The target is a type II secretion system protein from Pseudomonas.

Target sequence: MFFLPGMLKAREDSKLSTAITQLQKDFPGAIARQVSRTNTCSTTTITAAKLKERGLPDLTVWNTAWTVDAVTSNQVTISYTIDSTDTNAAADLATALNQSNNIVKNSATATGNTKVTVAYRCN

Starting nanobody, numbered sequentially along the chain: QVQLQESGGGLVQPGGSLRLSCAASGSTSSIHRMGWYRQAPGKQRELVAAILDNGFIVYADSVKGRFTISRDNAKNTVYLQMNSLKPEDTAVYYCTAREDLSEEDYWGQGTQVTVSS

Predicted structure:
Amino acid sequence: MFFLPGMLKAREDSKLSTAITQLQKDFPGAIARQVSRTNTCSTTTITAAKLKERGLPDLTVWNTAWTVDAVTSNQVTISYTIDSTDTNAAADLATALNQSNNIVKNSATATGNTKVTVAYRCN
Amino acid sequence: QVQLQESGGGLVQPGGSLRLSCAASGSTSSIHRMGWYRQAPGKQRELVAAILDNGFIVYADSVKGRFTISRDNAKNTVYLQMNSLKPEDTAVYYCTAREDLSEEDYWGQGTQVTVSS
């Protein structure tokens, strides 16, 4: 199958838009539901497996991994990996997330064009 | 395989300071996160501080402003500077490391920190 350049860019823009929605809405929602079920925010209660049980996808929109990197009593840190031909994808994702009220303020950080790390409050 | 060796624990008076060190050896090139957990008797293990390969740092609220985590990537070593220590900080402190894309931690054997008059 062969795609024209404009079609490839539109598909990458759509993936970026979906990733933004997942990270602004779905991730904090899943974390909140998990905390509500367990009445705790801890390393043992907040795991990638448990958040997937709360409805998160197995893989990122680029079919790569996401992970729970750190959990304290009040904060969960997520890394969301990227495999995009758009060399601005990680920077644009981090910028969009840092405009959201649903993350720890200014916590979204791009690592090159391969990953964004972001923190969420968990009460 | 990654091996972790902690050092720097001990007995200290309230208000004192300690610096913990943890050196990683073995297959260290893929380490994404290093950090410190602690466990006091009768309590659950809790994350104290973590530092990711991109420099992102996390602290437990109970230690913010008193503890500082840092990492020397050339030596694959993480440090925890603990200032203004309180009796509540008494615990076994464990160094941890996690490889990229992994949810599993490597664990050190732990070092005792005791804050008592």
């Amino acid at each position: 199958m062969f795609f024209l350049p404009g079609m490839l860019k539109a598909r990458e823009d759509s993936k970026l838009s979906t990733a933004i929605t997942q990270l602004q809405k779905d991730f904090p929602g899943a974390i909140a539901r998990q905390v509500s079920r367990t009445n705790t925010c801890s390393t043992t209660t907040i795991t990638a497996a448990k958040l997937k049980e709360r409805g998160l996808p197995d893989l990122t929109v680029w079919n790569t991994a996401w992970t729970v990197d750190a959990v304290t009593s009040n904060q969960v840190t997520i890394s969301y990996t990227i495999d995009s031909t758009d060399t601005n994808a990680a920077a644009d994702l981090a910028t969009a997330l840092n405009q959201s009220n649903n993350i720890v303020k200014n916590s979204a950080t791009a690592t090159g064009n391969t990953k964004v790390t972001v923190a969420y409050r968990c009460n | 395989q990654v091996q972790l060796q902690e050092s720097g624990g001990g007995l200290v008076q309230p208000g004192g300071s300690l610096r913990l060190s943890c050196a990683a050896s073995g297959s260290t090139s893929s380490i994404h996160r290093m950090g410190w957990y602690r466990q006091a008797p009768g309590k659950q293990r809790e994350l104290v501080a973590a530092i990711l390969d991109n420099g992102f740092i996390v602290y437990a609220d109970s230690v913010k402003g008193r503890f500082t985590i840092s990492r020397d990537n050339a030596k694959n070593t993480v440090y925890l500077q603990m200032n203004s220590l309180k009796p509540e900080d008494t615990a076994v402190y464990y160094c941890t490391a996690r490889e990229d894309l992994s949810e599993e931690d490597y664990w050190g054997q732990g070092t005792q920190v005791t804050v008592s008059s």

Every structure and outcome here is a computed prediction, and none has been measured in the lab.

Q: What do L52→I, F56→E and Y59→V do to the nanobody's CDR2?

A: The candidate ranks far below the starting design, with no reliable binding pose. In the parent, L52 rests on target D69 and T117, F56 covers target T77, S107 and T117, and Y59 only grazes target T72. A charged glutamate may suit that uncharged patch poorly, though the mutations can't be judged separately.

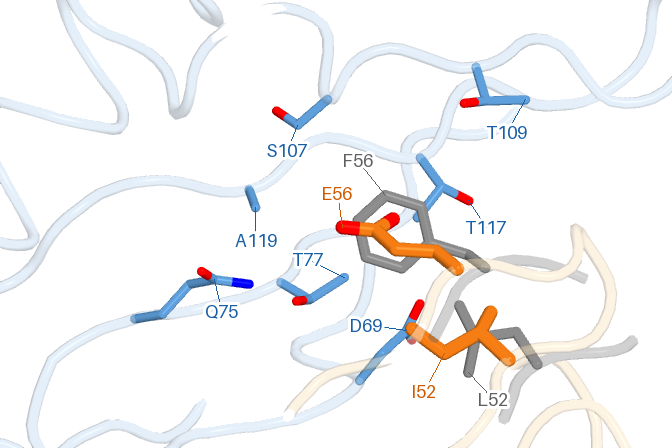
F56→E and L52→I near target D69, T77 and T117, with old side chains gray, new ones orange and target residues blue. In every panel, a dashed line is a polar contact in that particular model; the text goes by what most predictions agree on, which may be fewer bonds.

Q: How about R33→S, F56→P and R98→H?

A: Predicted binding is sharply reduced, and the pose becomes uncertain. The parent's R33 (CDR1) and R98 (CDR3) hydrogen bond to the backbone of a target strand, at D69 and V68 respectively. Shorter side chains may not reach it, and proline could distort CDR2.

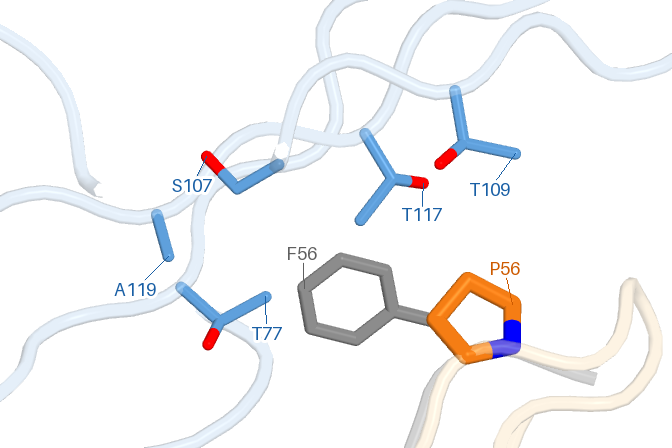
F56→P, laid onto the parent's pose, beside target T77, S107 and T117.

Q: What happens with leucines in CDR2 and CDR3, N54→L and D100→L?

A: This candidate scores far below the parent and has no convincing pose. N54 hydrogen bonds to target T111 and T117, which a leucine side chain cannot do. D100 only brushes target K115, so the asparagine seems the likelier loss.

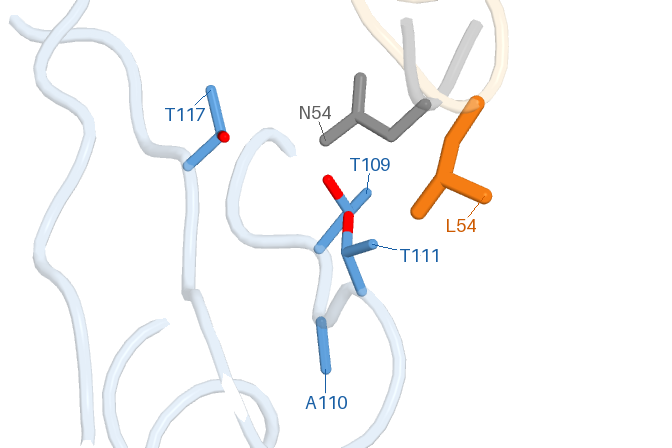
N54→L beside target T111 and T117.

Q: What about R33→I and M34→L in CDR1?

A: The candidate is expected to be a stronger binder and becomes the parent. I33 packs against target D69, replacing arginine's hydrogen bond to that residue's backbone. A compact, branched side chain may fit here better than a long, flexible one. Neither M34 nor L34 keeps steady contact with the target, so any contribution from that mutation is probably indirect.

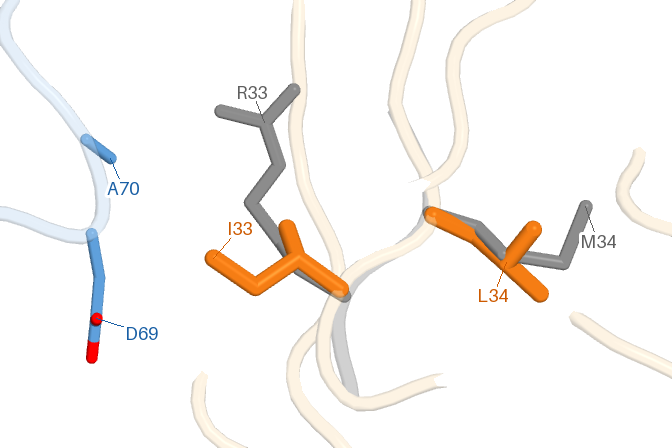
R33→I and M34→L near target D69 and A70.

Q: How do H32→N in CDR1 and D100→E and L101→G in CDR3 fare?

A: Predicted binding is improved, and all three are carried forward. H32 gives up hydrogen bonds to target D69 and K115, D100 loses the salt bridge it makes to target K115 in this parent, and L101 loses faint contact with target A65, T67 and T81. None of the replacements touches the target steadily, so the contacts don't explain the gain.

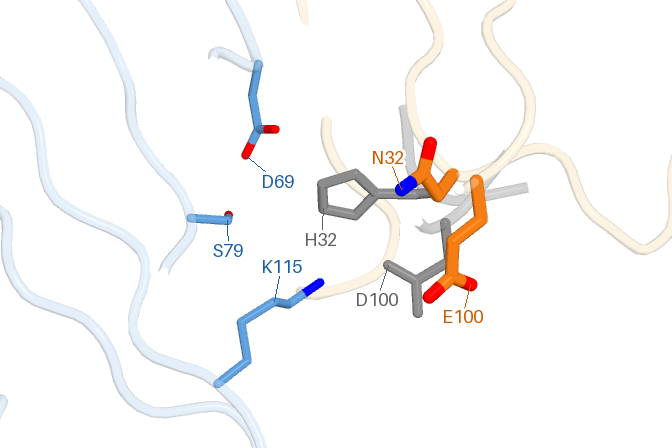
H32→N and D100→E near target D69 and K115.

Q: What comes of L52→I and Y59→L?

A: The candidate ranks lower than the parent. I52 still lies against target D69, and L59 skims target T72 as tyrosine does. Isoleucine branches closer to the backbone than leucine and might fit less comfortably, but the contacts show no clear cause.

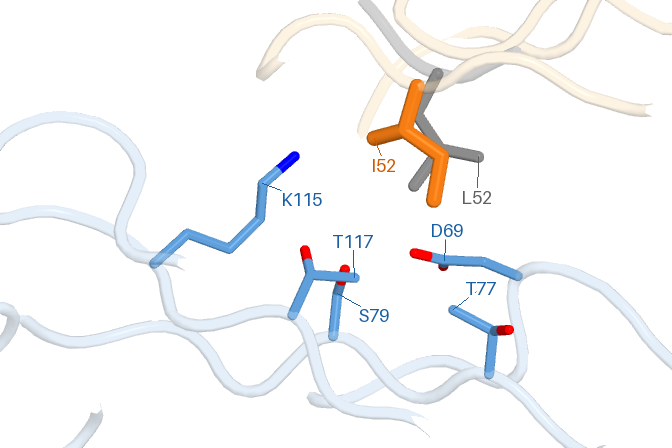
L52→I beside target D69 and T117.

Q: What is the effect of F56→Y, V58→Y and R98→N?

A: A much weaker binder is expected, with no dependable pose. The parent's small V58 sits on target A70, where tyrosine may be too bulky. F56→Y adds a hydroxyl to the ring over target T77, and N98 may be too short for arginine's bond to the target V68 backbone.

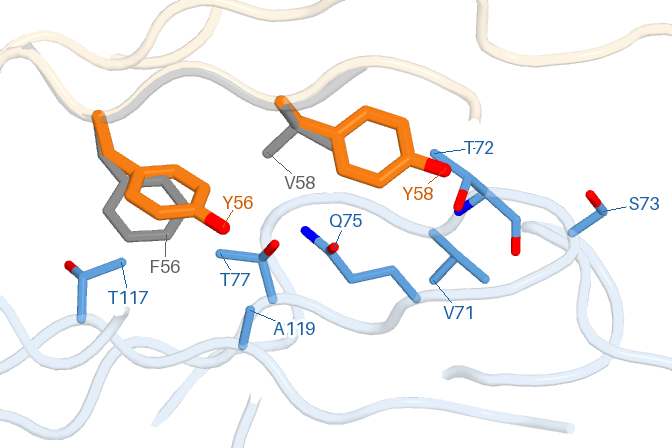
F56→Y and V58→Y, laid onto the parent's pose, near target V71, T72 and T77.

Q: And the two amides, I33→N and Y59→Q?

A: The candidate scores well below the parent. N33 trades packing on target D69 for a hydrogen bond to its backbone, while Q59 stays at the fringe by target T72. The nanobody's framework L47 also loses contact with target V71. This suggests that nonpolar packing is worth more than a hydrogen bond at position 33, although Q59 may share the blame.

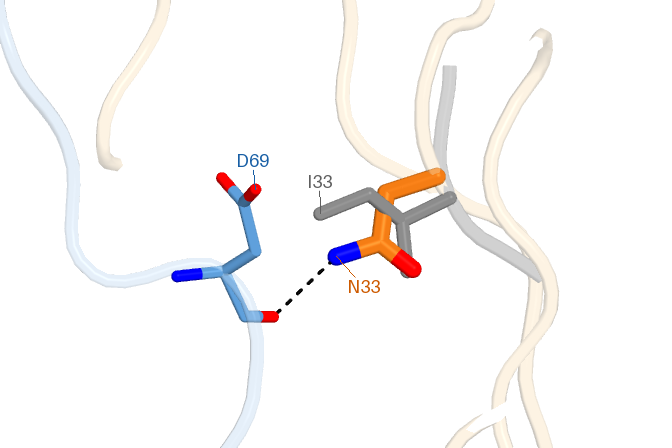
I33→N beside target D69.

Q: Where do I33→P, L52→N and Y59→F leave the design?

A: It ranks far lower, and no pose can be trusted. I33 and L52 both press on target D69 in the parent, so this candidate alters that contact from two loops at once. That plausibly matters more than removing a hydroxyl from Y59, which hardly reaches target T72.

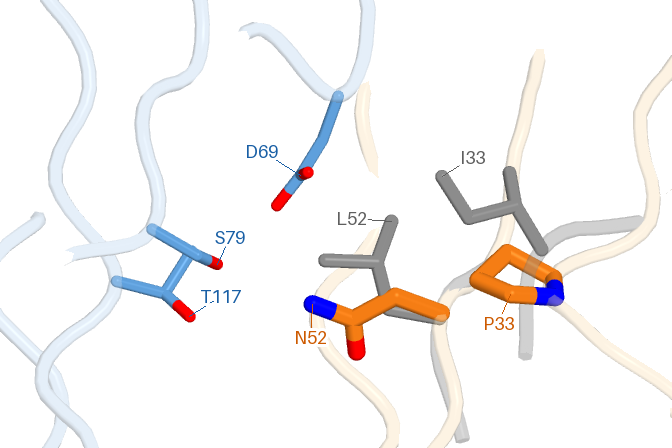
L52→N and I33→P, laid onto the parent's pose, near target D69 and T117.

Q: What follows from L52→R, D53→T and F56→V in CDR2?

A: Predicted binding drops steeply, leaving no credible pose. Threonine cannot keep D53's salt bridge to target K115, and valine offers less surface to target T77, S107 and T117. Arginine might in principle pair with target D69, but it may not fit the space leucine occupies.

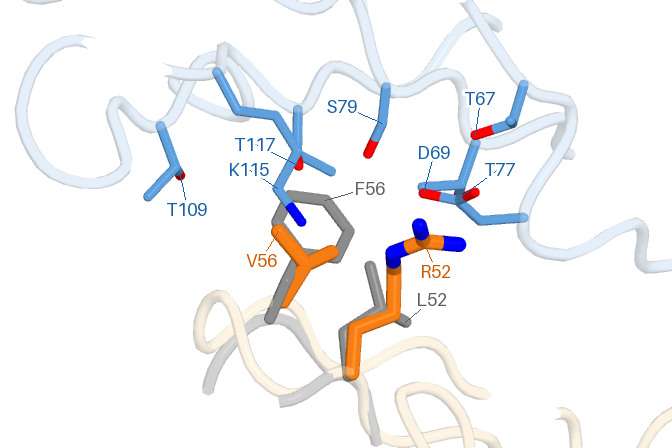
F56→V and L52→R, laid onto the parent's pose, near target D69, T77 and K115.

Q: What if the same positions take L52→Y, D53→Q and F56→L?

A: Again the candidate scores far below the parent, without a settled pose. Neutral glutamine removes the charge facing target K115, and tyrosine could crowd target D69. F56→L keeps a nonpolar side chain for the patch at target T77, and its own effect is hidden in this combination.

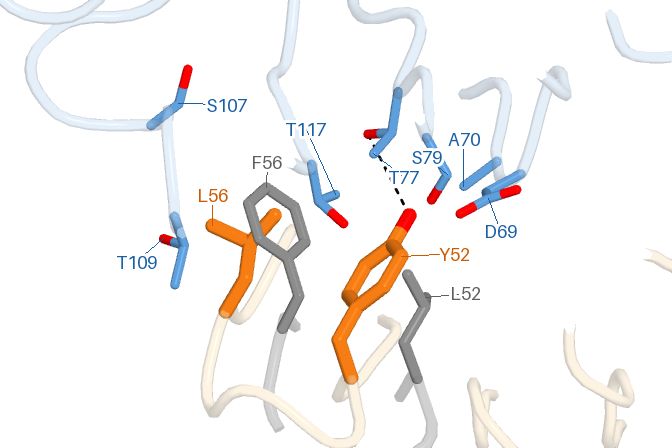
F56→L and L52→Y near target D69, T77 and T117.

Q: How does a candidate with F56→Y, Y59→N and R98→Y compare?

A: It is expected to be a far weaker binder, and its placement is unclear. Tyrosine's rigid ring is an unlikely substitute for R98's flexible reach to the target V68 backbone. F56→Y also appeared in the earlier candidate with R98→N, so either position could be responsible, and peripheral N59 can't be assessed.

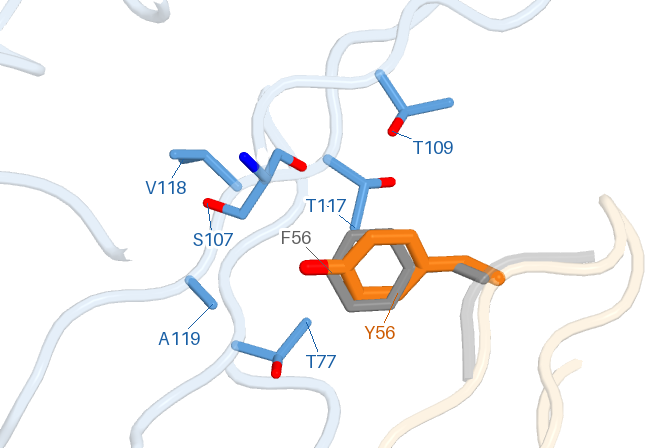
F56→Y, laid onto the parent's pose, beside target T77, S107 and T117.

Q: What happens when I33→R and L34→M restore two starting residues, alongside E100→W?

A: Predicted binding is greatly reduced. R33 swaps packing on target D69 for its old backbone hydrogen bond, and M34 has no steady target contact. W100 gains packing on target T81 and K115, so new contacts alone are no guarantee. Undoing the earlier CDR1 gain probably contributes, though tryptophan may carry its own cost.

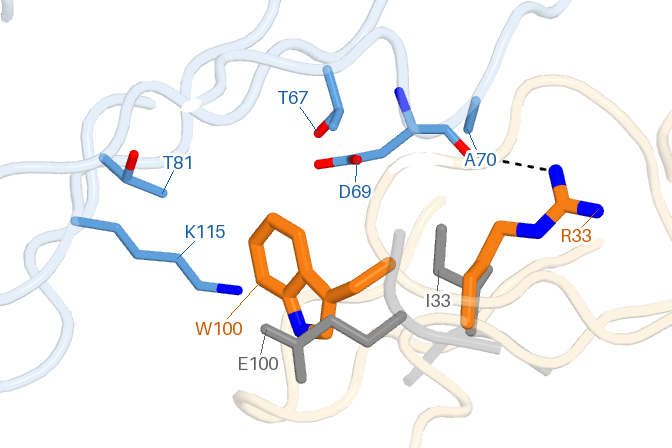
E100→W and I33→R near target D69, T81 and K115.

Q: What about I33→T, L52→Y and R98→Q?

A: This one ranks far beneath the parent and finds no reliable pose. All three parent residues meet the same target strand, at V68 and D69. Threonine keeps isoleucine's branching but is smaller and more polar, tyrosine adds bulk, and glutamine lacks arginine's length and charge. Any of these could disturb the fit.

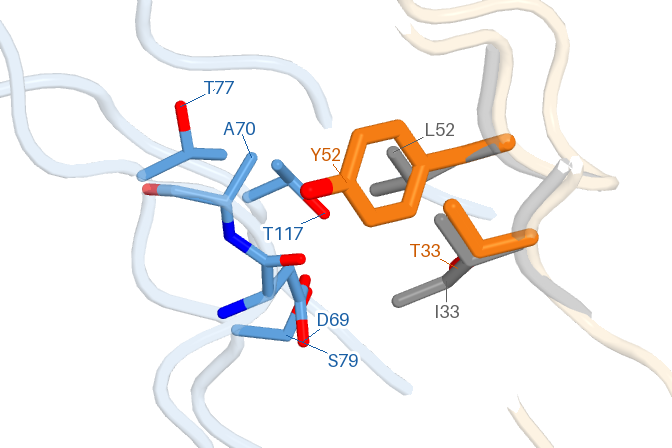
L52→Y and I33→T, laid onto the parent's pose, near target D69 and A70.

Q: What do A50→V and F56→L in CDR2 do together with G101→N in CDR3?

A: The candidate scores above the parent and takes its place. N101 packs on target A65, where glycine had no steady contact, and the nanobody's E103 gains contact with A48 in a target helix. V50 only brushes target A70, as alanine did, and L56 touches target T77 and T117 more lightly than phenylalanine. A better seated CDR3 may explain the gain, but no mutation is isolated.

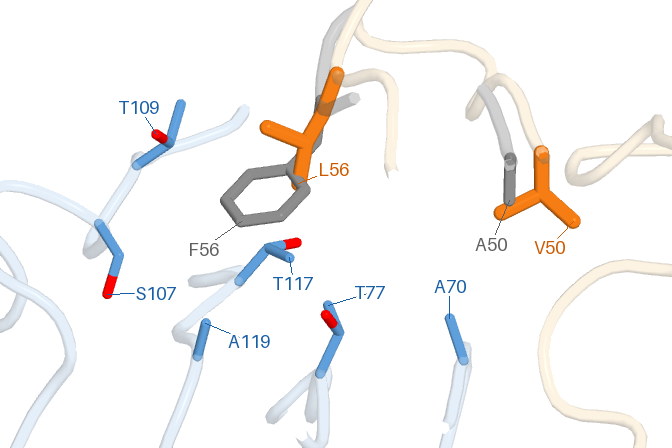
F56→L and A50→V near target A70, T77 and T117.

Q: What is the result of Y59→N, N101→D and S102→A?

A: Predicted binding is essentially unchanged, so the parent stays. D101 keeps the packing on target A65 and adds a hydrogen bond to target T81, while N59 and A102 remain marginal at target T72 and T67. Elsewhere, the nanobody's N54 and E103 stop packing on target T111 and A48, respectively. The gains and losses may cancel.

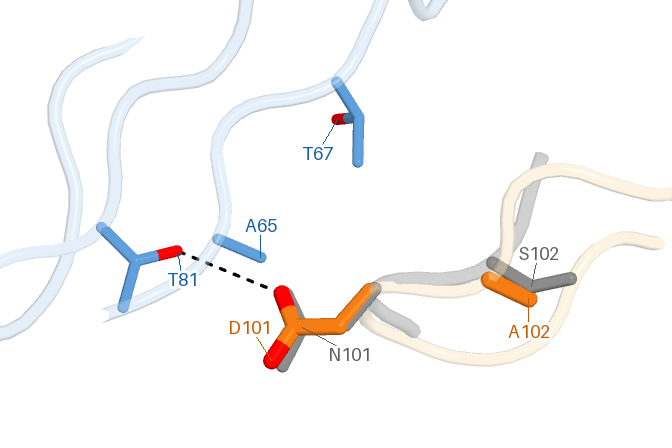
N101→D and S102→A near target A65, T67 and T81.

Q: How does the nanobody respond to N32→R, I33→P and D53→N?

A: It ranks lower and is modelled in a different pose. R32, replacing a residue that just grazes target K115, hydrogen bonds to target N88 and forms a salt bridge with target D92. N53 contacts target D86 and D92. The salt bridge from position 53 to target K115 and the packing from position 33 on target D69 are both gone, suggesting that they help hold the parent in place.

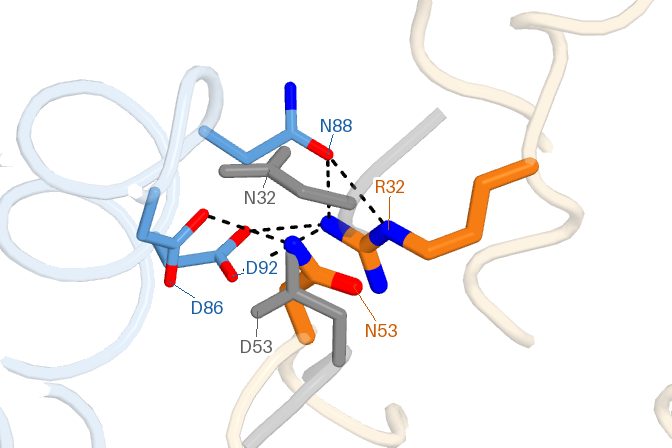
D53→N and N32→R near target D86, N88 and D92, with the parent laid onto the new pose.

Q: What do L56→F and N101→L do?

A: Returning to these starting residues is expected to give a weaker binder. F56 regains fuller packing on target T77, S107 and T117. L101, however, only skims target A65 and T67, and the nanobody's E103 loses target A48. One reading is that CDR3's fit matters more than the aromatic ring, though both positions change together.

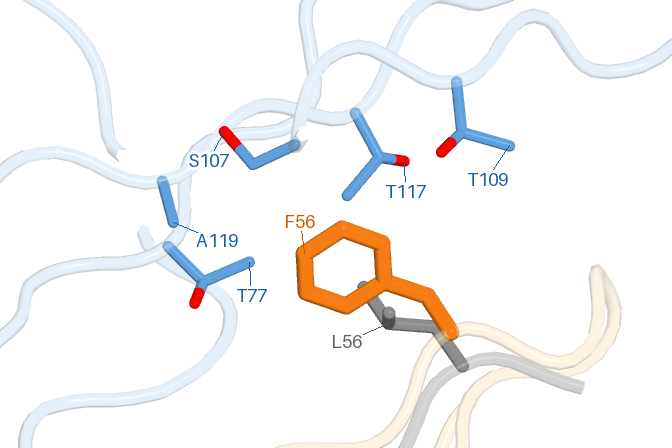
L56→F beside target T77, S107 and T117.

Q: What happens with L52→I, R98→E and S102→R?

A: The candidate scores far below the parent, with no trustworthy pose. Glutamate cannot donate R98's hydrogen bond to the target V68 backbone, and it brings negative charge near target D69. R102 adds bulk where serine hardly touches target T67. An earlier candidate with L52→I kept its pose, which points toward the CDR3 mutations.

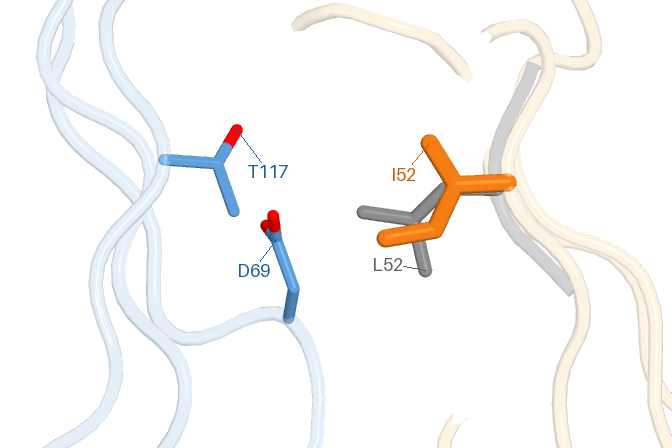
L52→I, laid onto the parent's pose, beside target D69 and T117.

The best design overall is the candidate that introduced A50→V, F56→L and G101→N, and it also carries H32→N, R33→I, M34→L and D100→E. It ranks far above the start, with a confidently predicted interface.

Final sequence: QVQLQESGGGLVQPGGSLRLSCAASGSTSSINILGWYRQAPGKQRELVAVILDNGLIVYADSVKGRFTISRDNAKNTVYLQMNSLKPEDTAVYYCTAREENSEEDYWGQGTQVTVSS

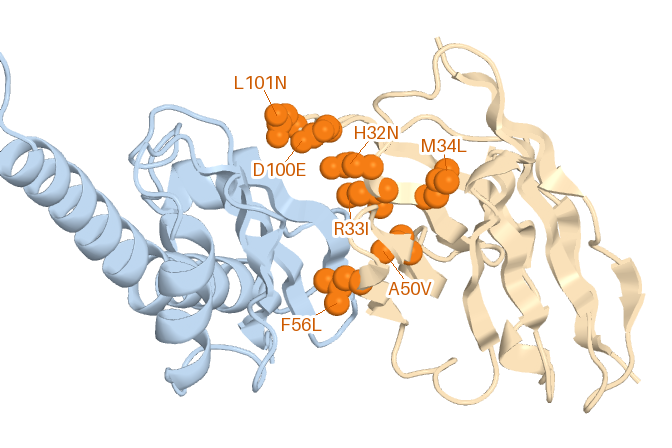
The final complex, with the target pale blue, the nanobody pale orange and side chains that differ from the start as orange spheres.

So what does this target want? The predictions favor a binder built around the target strand containing V68, D69 and A70. Nonpolar I33 and L52 pack on target D69, L47 and V58 cover target A70, and R98 and E103 hydrogen bond to the target V68 backbone.

Around that core, they favor an acidic D53 opposite target K115 and an N54 that can hydrogen bond to target T111. A small polar residue, asparagine or perhaps aspartate, suits position 101 against target A65, and leucine is enough at position 56. In the final model, E103 also packs on target A48 and T67, while framework Y37 and D61 meet the target loops at T43 and N74.

The predictions argue against polar residues or proline at position 33, bulk at 58, and replacing L52, D53, N54 or R98. Every candidate that made such a change ranks lower, although each carried other mutations too. Extra contacts at positions 32 and 100 are not worth pursuing for their own sake, since the best design does well with little contact from either.